# Side chains at a minibinder's interface with a prolyl isomerase

A loop tyrosine, flanked by glycine and glutamine, marks this otherwise largely helical site. The target is a peptidyl-prolyl cis-trans isomerase from FCB group bacteria, and the binder is a 64-residue minibinder.

Target sequence: MKPLFLILLLSLLFQFCTDAQPRKPINKSKTSFLNNSAQRNKALLAREESLLKMAAEQDSAFSFQLTATGFLYAYQHVENSESPLPVKGEKVKFEYQIETLDQKVLYSRSTLGVTEYAIDEEDFLPALREGLRLMREGDIVVFLFPSYLCYGYQGDGDKIKINQPLRFTIWRLPIS

Starting binder: MKTLYDFSKEDEKKLKDIMEEYDRKQPGKPPSKEIREKVEKVFKKNLGPYYKDFFLNFMRDYFG

Predicted structure:
């Protein structure tokens, strides 16, 4: 193949990219756009649900439970099953690790360090808010989260990609 | 939270009206704070507390 044909093919790709300017499609109706947006969300959620279930089935160390919120969890360690779950406003300490669903570490426990949090504080990562509601002091829980509870369509601009579902491990620590 | 919320027909109409208001007032410009807040309110009502990611995707796709 002549290099001229390769250059022409590459320029077509660049031309296609420059045509993706931020502009509303002139031929779309509002009803059509809303239906397409809903379909896209449905497909994303279905795809991630399948990925979470597959990851849970492949992880022989745990028997994961599905929640109504759409994430799965499994207790790695239960410290005291008679302790109360945390209540809104209760101050907790924890550490956590973030992995891909196939258990490649993205952010280690030591890198993230100890975090203090008041239960149900709204300005906090939804995955951590949801997970900590299930944890008593001393518990260790493994979570499989869909991307909309984590870093969503943006990712974190670093190790977490756009629309990436994630595996969290959370360690609830004693206070003081 | 459930995996997907459907918009009510009433709120779908509200969203269409907001999209028409934007198209009429300032086509091709970034949406005003007022337009953005109206859209966000519809998404929050229909998708619940974890609406934000879907709202931001819609804003990028329709408004630029």
């Amino acid at each position: 193949m002549k290099p001229l044909f390769l250059i022409l093919l590459l320029s077509l790709l660049f031309q296609f990219c420059t045509d993706a300017q931020p502009r509303k499609p002139i031929n779309k109706s509002k009803t059509s756009f809303l239906n397409n947006s809903a379909q896209r969300n449905k497909a994303l959620l279905a795809r991630e649900e399948s990925l979470l279930k597959m990851a849970a089935e492949q992880d022989s160390a745990f028997s994961f439970q599905l929640t109504a919120t759409g994430f799965l969890y499994a207790y790695q360690h239960v410290e005291n099953s008679e302790s109360p779950l945390p209540v809104k406003g209760e101050k907790v300490k924890f550490e956590y690790q973030i992995e891909t669903l196939d258990q490649k570490v993205l952010y280690s426990r030591s890198t993230l360090g100890v975090t203090e949090y008041a239960i149900d504080e709204e300005d906090f990562l939804p995955a951590l808010r949801e997970g900590l509601r299930l944890m008593r002091e001393g518990d260790i829980v493994v979570f499989l989260f869909p991307s909309y509870l984590c870093y969503g369509y943006q990712g974190d601009g670093d190790k977490i990609k756009i629309n990436q579902p994630l595996r969290f491990t959370i360690w609830r620590l004693p206070i003081s | 939270m459930k995996t997907l919320y459907d918009f009510s027909k009433e709120d779908e109409k509200k969203l269409k009206d907001i999209m028409e208001e934007y198209d009429r007032k300032q086509p091709g410009k970034p949406p005003s704070k007022e337009i953005r807040e109206k859209v966000e309110k519809v998404f929050k009502k229909n998708l619940g507390p974890y609406y934000k990611d879907f709202f931001l995707n819609f804003m990028r796709d329709y408004f630029g």

That tyrosine is target Y153. All structures and effects here were computed, and none was confirmed by experiment. Each step was made on the best variant so far, called the working design, and compared with it.

## Helix 3 beside target Y153

Step 1, N57D in the binder's helix 3, scored below the starting design. Neither version had a reliable placement on the target, so contacts could not explain the difference.

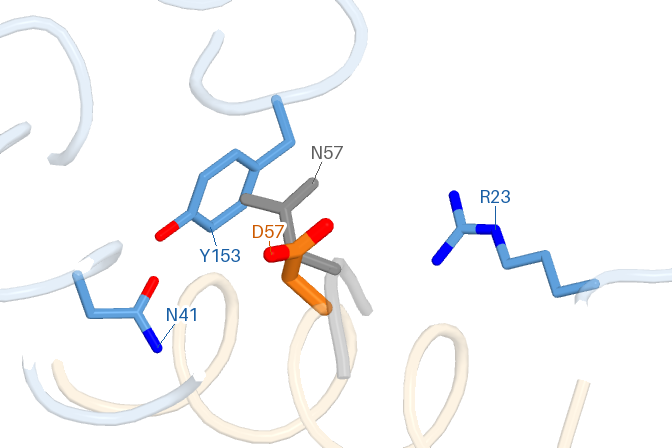
N57D near target N41 and Y153, with the old side chain gray, the new one orange and target residues blue. These views use one predicted model apiece and draw its polar contacts as dashes; some don't hold up in repeat predictions, and the text doesn't count them.

With N57Q in step 2, predicted affinity increased greatly, and this variant became the working design. The binder now took a defined position, with Q57 lying against target Y153. Glutamine carries the same neutral amide as asparagine one methylene farther out, and that reach probably suited the tyrosine better.

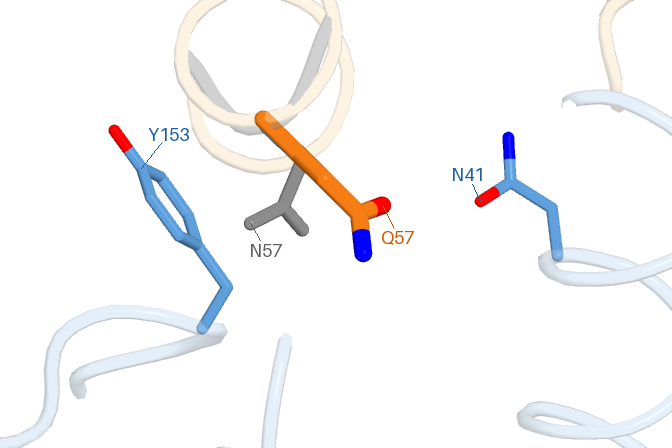
N57Q with target N41 and Y153.

## Helix 1 and the N-terminal loop

Step 3 introduced E12R, which came out far behind in the prediction. E12, on helix 1, had only grazed target L34, yet the arginine variant could not be placed reliably. So faint a contact did not account for the damage from this charge reversal.

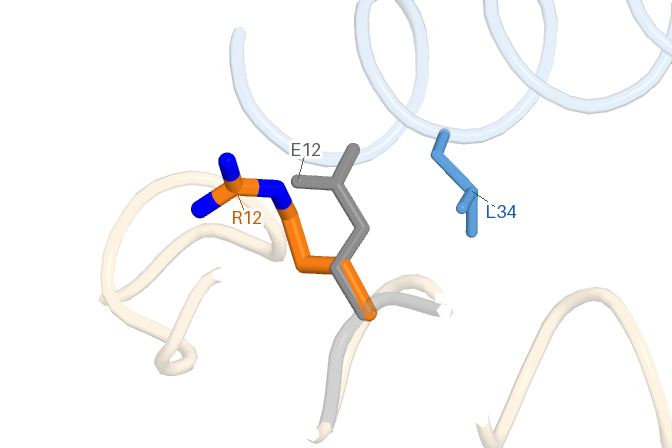
E12R beside target L34.

Step 4 combined M19Y, K25M and L56V and underperformed badly in silico. Binder M19 had rested on target K30 and L34, K25 had no lasting contact, and L56 had met target Y153 through packing and a backbone hydrogen bond. The variant had no dependable pose. A bulky ring at 19 or a β-branched valine in helix 3 could have been responsible, but neither was tested alone.

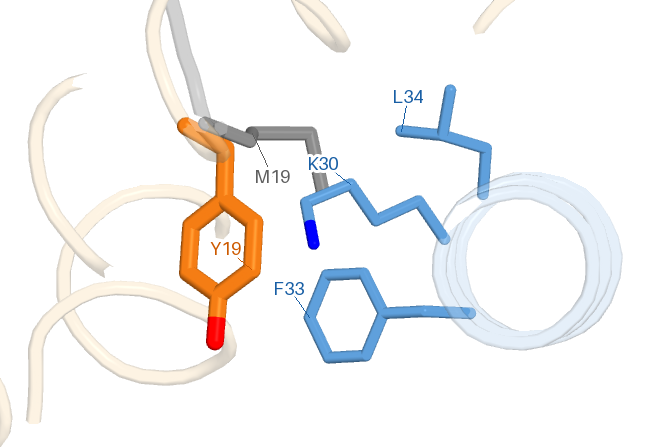
M19Y with target K30, F33 and L34.

Predicted affinity decreased sharply with L4K in step 5. L4, in the binder's N-terminal loop, had sat against target S37 and A38, and with lysine the placement became uncertain. Those small, uncharged residues presumably offered little to compensate a partly buried charge.

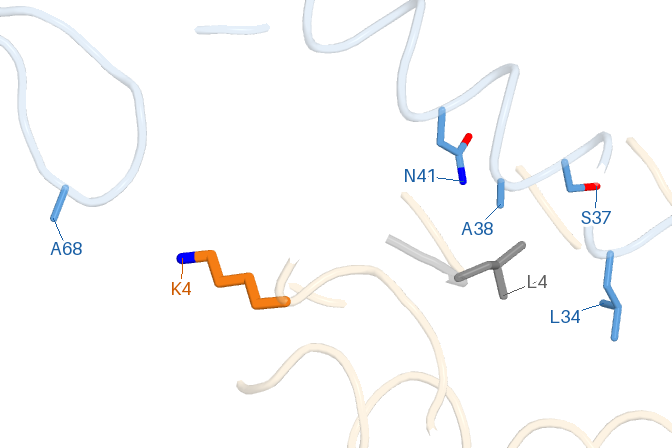
L4K near target L34, S37 and A38.

In step 6, M19L, R24K and Q57N together scored far below the working design. L19 kept methionine's partners, position 24 still had no stable contact, and N57 still touched target Y153. The binder shifted, however: Y5 reached target K42, while L4 left target S37, D53 left target Y148, and L56 lost its backbone hydrogen bond to Y153. Given step 2, the shorter amide at 57 was the likeliest cause.

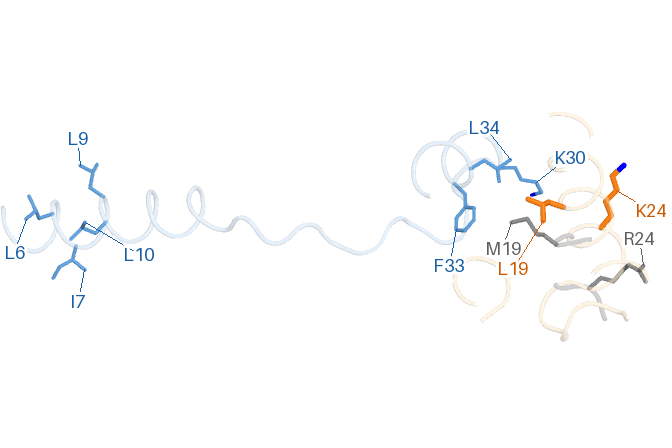
M19L and R24K, with target residues including K30, F33 and L34.

Step 7, D23F, brought a large decrease in predicted affinity. D23 on helix 1 had formed a salt bridge with target K30, and the variant lacked a trustworthy pose. Phenylalanine cannot replace that charge pairing, which may have helped locate the helix.

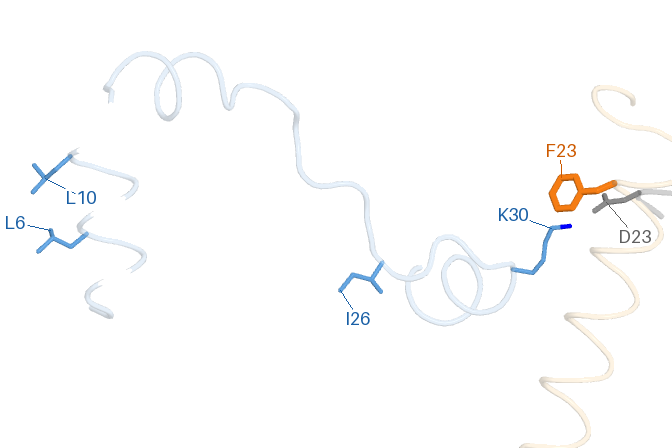
D23F, with target residues including I26 and K30.

## Helices 1 and 3 around target L34 and N41

F58L, in step 8, outperformed the working design in silico and was kept. On helix 3, F58 had touched target F33 and L34, whereas leucine touched only F33. Elsewhere binder Y5 gained target K42, and binder F54 lost target Y148. The smaller hydrophobe may have let the helix settle more comfortably, though the contacts gave no clear reason.

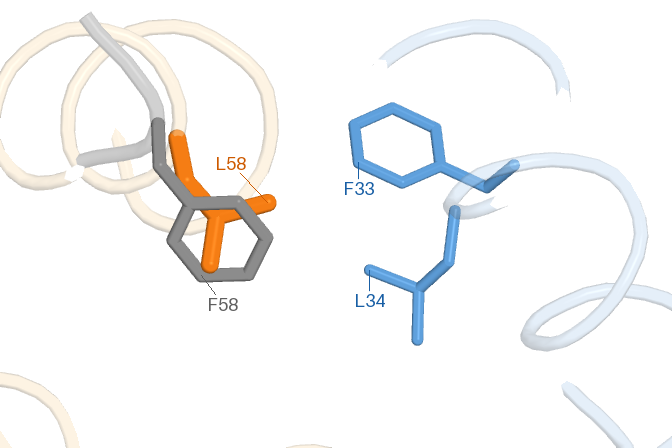
F58L beside target F33 and L34.

Step 9 joined K16E and F54Q to the reversal L58F and came out about level in the prediction, so it was not adopted. Like lysine, E16 hydrogen-bonded to target T31 and lay against T31 and L34. Q54 gave up target L45 but added a hydrogen bond to N41, F58 regained L34, and binder Y5 hydrogen-bonded to target Q39. The first two substitutions may have offset the return of phenylalanine.

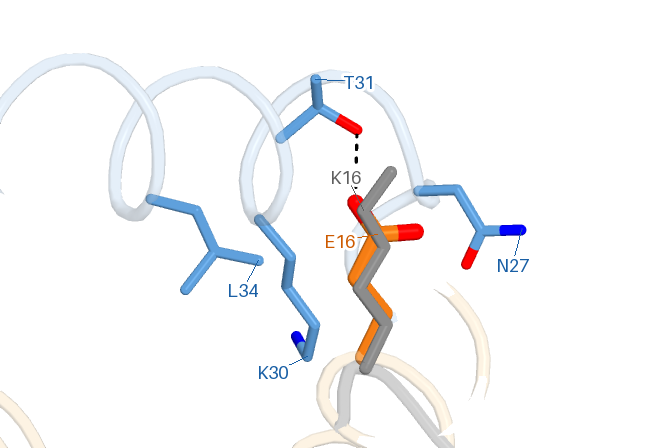
K16E with target K30, T31 and L34.

Step 10 made E12R, K16E and F54Q while retaining L58, and came out ahead in the prediction. All three were carried forward. Where E12 had barely reached the target, R12 lay along L34 and hydrogen-bonded to N35 and the T31 backbone. E16 added contact with target K30, Q54 kept N41 but lost L45, and binder L4 and L58 both gained L34.

E12R alone had done badly in step 3, so its surroundings evidently mattered. Positions 12 and 16 are about a helical turn apart, and K16E may have turned a repulsion with R12 into an attraction. No variant isolated that pairing, so the gain belonged to the combination.

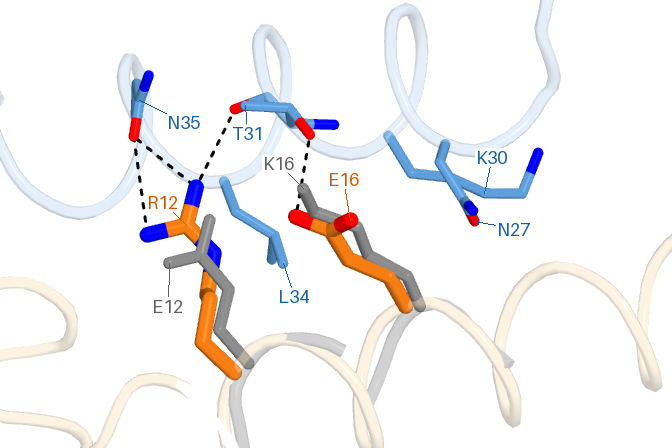
K16E and E12R with target K30, T31, L34 and N35.

Step 11 tried Q57N alone, and predicted affinity decreased. Both amides hydrogen-bonded to target N41 and touched Y153. Binder Q54 gained a hydrogen bond to N41, but D53 lost target Y148, as in step 6. The shorter side chain perhaps kept its partners at some cost to the seating of helix 3.

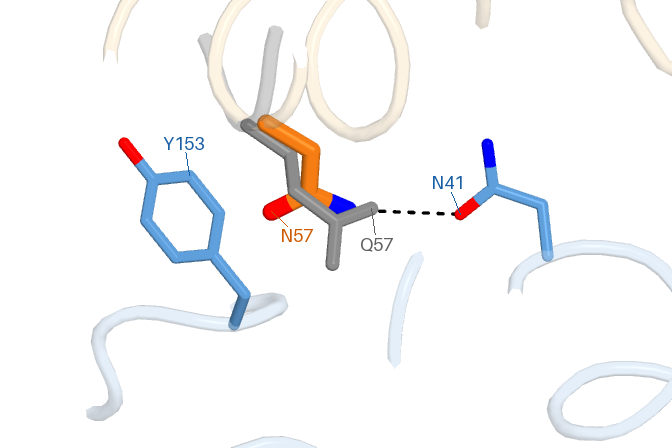
Q57N with target N41 and Y153.

## The N-terminal loop and the patch at target I26

In step 12, E20A left predicted affinity essentially unchanged and was not kept. E20 on helix 1 had leaned on target I26 and K30, while alanine reached only K30. Neither the charge nor the I26 contact seemed to contribute much.

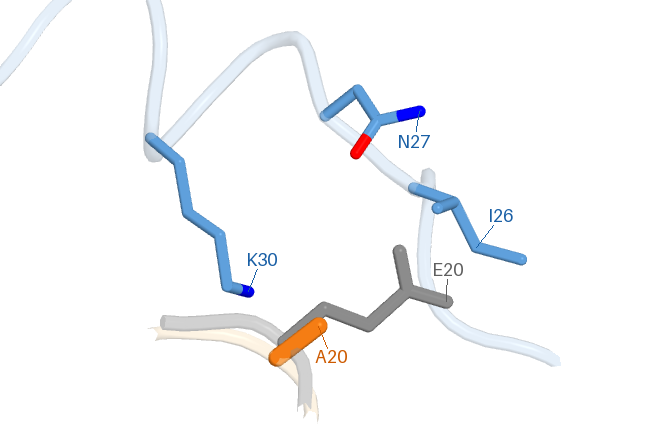
E20A near target I26, N27 and K30.

M1I scored below the working design in step 13. Either residue at the binder's N-terminus touched target L45 and Y148, but with isoleucine, binder Y50 lost contact with Y148. Flexible, unbranched methionine may have shared that surface more easily.

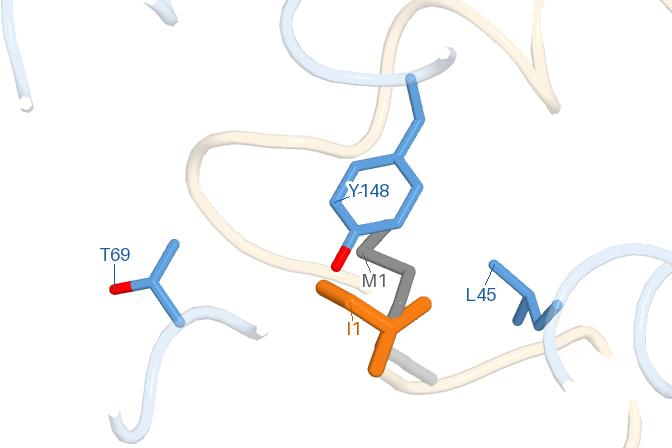
M1I with target L45, T69 and Y148.

Step 14, L4F, underperformed in silico. The ring kept leucine's contacts with target L34 and A38, and binder Y5 picked up target N35. Binder R12, however, lost its hold on T31, L34 and N35, suggesting that the extra bulk displaced a useful neighbor.

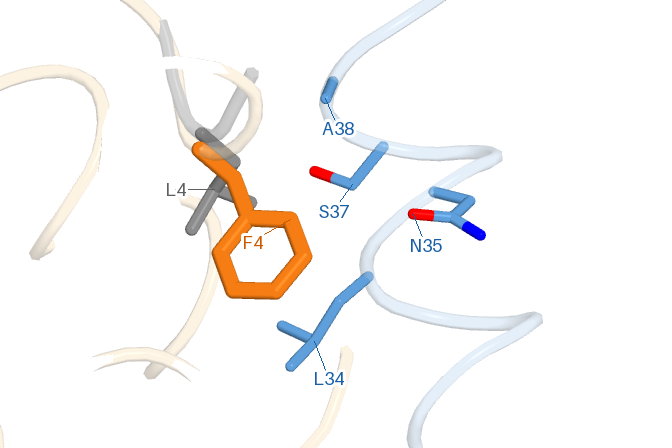
L4F among target L34, N35, S37 and A38.

Step 15 put in E20F and finished far behind in the prediction. Like alanine, phenylalanine kept target K30 and lost I26, so that loss was an unlikely cause. Binder L58 also came away from target L34, although Q54 gained a hydrogen bond to target N41. A large ring probably fitted poorly where a methyl group had been tolerated.

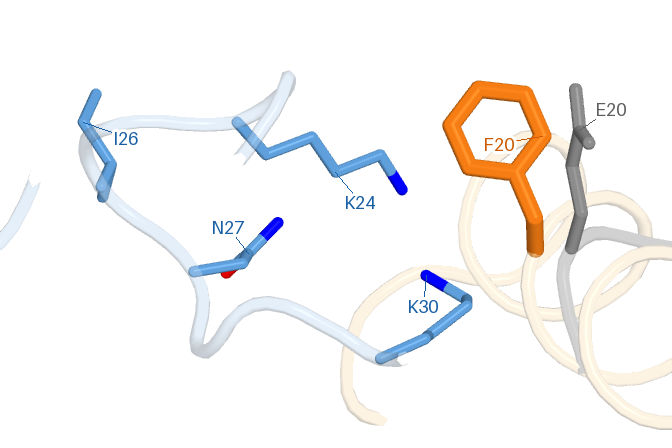
E20F near target I26, N27 and K30.

With Y5F in step 16, the variant scored about even with the working design, and tyrosine stayed. Both rings covered target A38, Q39 and K42, and binder D61 gained contact with target F33. The hydroxyl appeared dispensable.

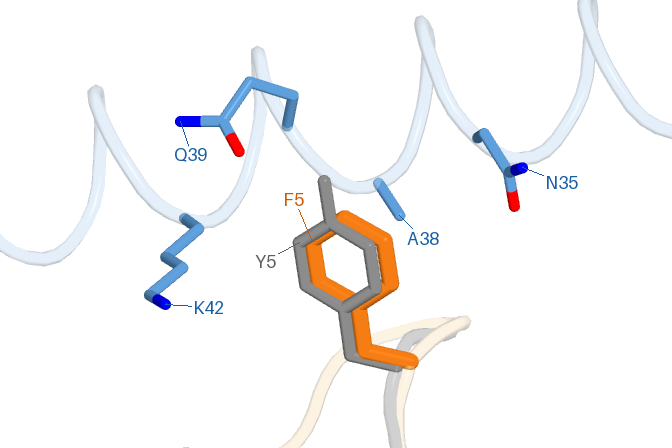
Y5F with target A38, Q39 and K42.

Step 17 combined Y5S, R12N and E20V, and predicted affinity decreased. S5 only skimmed target A38 and K42, N12 lost arginine's hydrogen bonds, and V20 kept only K30. Among other rearrangements, the hydrogen bond to target N41 passed from binder Q57 to Q54. Lost reach at 5 and 12 was a plausible cause, but the three effects could not be separated.

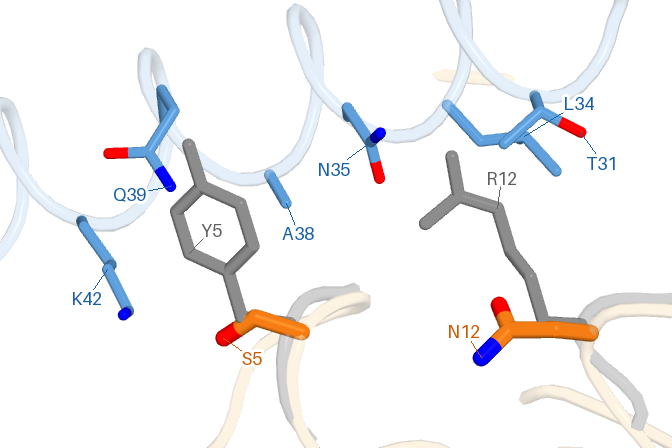
Y5S and R12N with target T31, L34, N35, A38 and K42.

## The surface around target Y148

Step 18, carrying M1W, E20Y and D53V, scored far below the working design. No reliable pose remained. Binder D53 had nestled against target Y148, G152 and Y153 and hydrogen-bonded to the Y153 backbone, which a valine side chain cannot do. Tryptophan may also have crowded target L45 and Y148, and Y20 echoed the ring of step 15, so any of the three could have contributed.

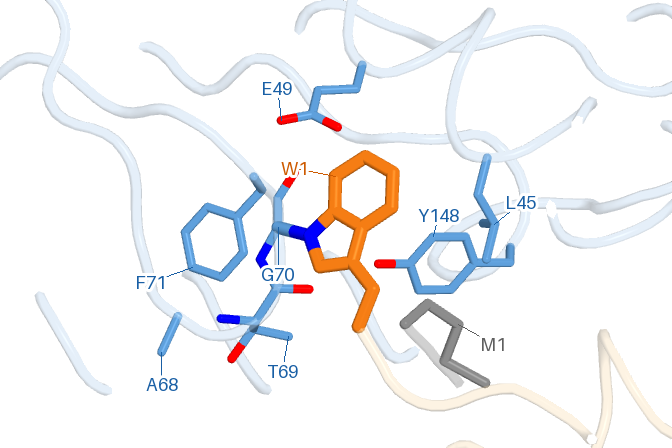
M1W with target L45, T69 and Y148.

In step 19, Y50S underperformed by a wide margin in silico. From a binder loop, Y50 had contacted target T69, P126, E130, Y148 and L149 and hydrogen-bonded to E130. Serine scarcely reached L149, and binder T3 lost target K42. Serine's hydroxyl was apparently of little use without a ring to fill the space and carry it to E130.

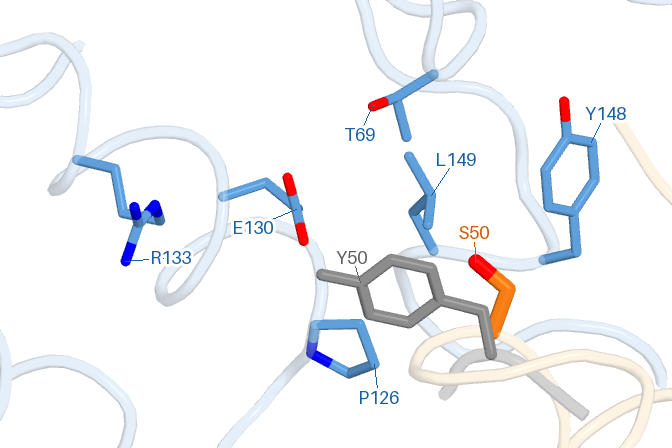
Y50S among target T69, P126, E130, Y148 and L149.

## The whole interface

The best design was the one from step 10, which carried E12R, K16E, F54Q, N57Q and F58L. It scored far above the start and had a confidently predicted interface.

Final binder: MKTLYDFSKEDRKKLEDIMEEYDRKQPGKPPSKEIREKVEKVFKKNLGPYYKDQFLQLMRDYFG

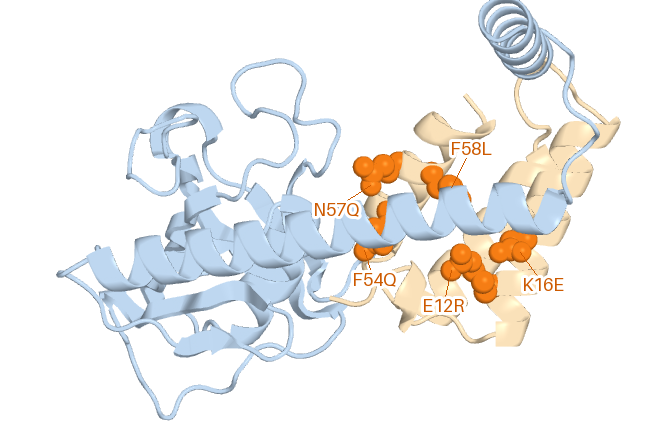
The final complex, with the target pale blue, the binder pale orange and side chains that differ from the start as orange spheres.

Around target Y148 and Y153, the predictions favored a binder with tyrosine at 50, methionine over isoleucine at 1, and glutamine over shorter side chains at 57. Binder D53 bonded to the target's backbone there, though it was never changed alone.

Along the target stretch from K30 to K42, they favored aspartate at binder position 23 to pair with K30, leucine over phenylalanine at 4 and 58, and either tyrosine or phenylalanine at 5. Binder R12, E16 and Q54 were favored as a set, with M19 retained against target K30 and L34.

The predictions argued against a positive charge at binder position 4, an aromatic ring at 20 or 23, a small residue at 50, and arginine introduced alone at 12 with lysine still at 16.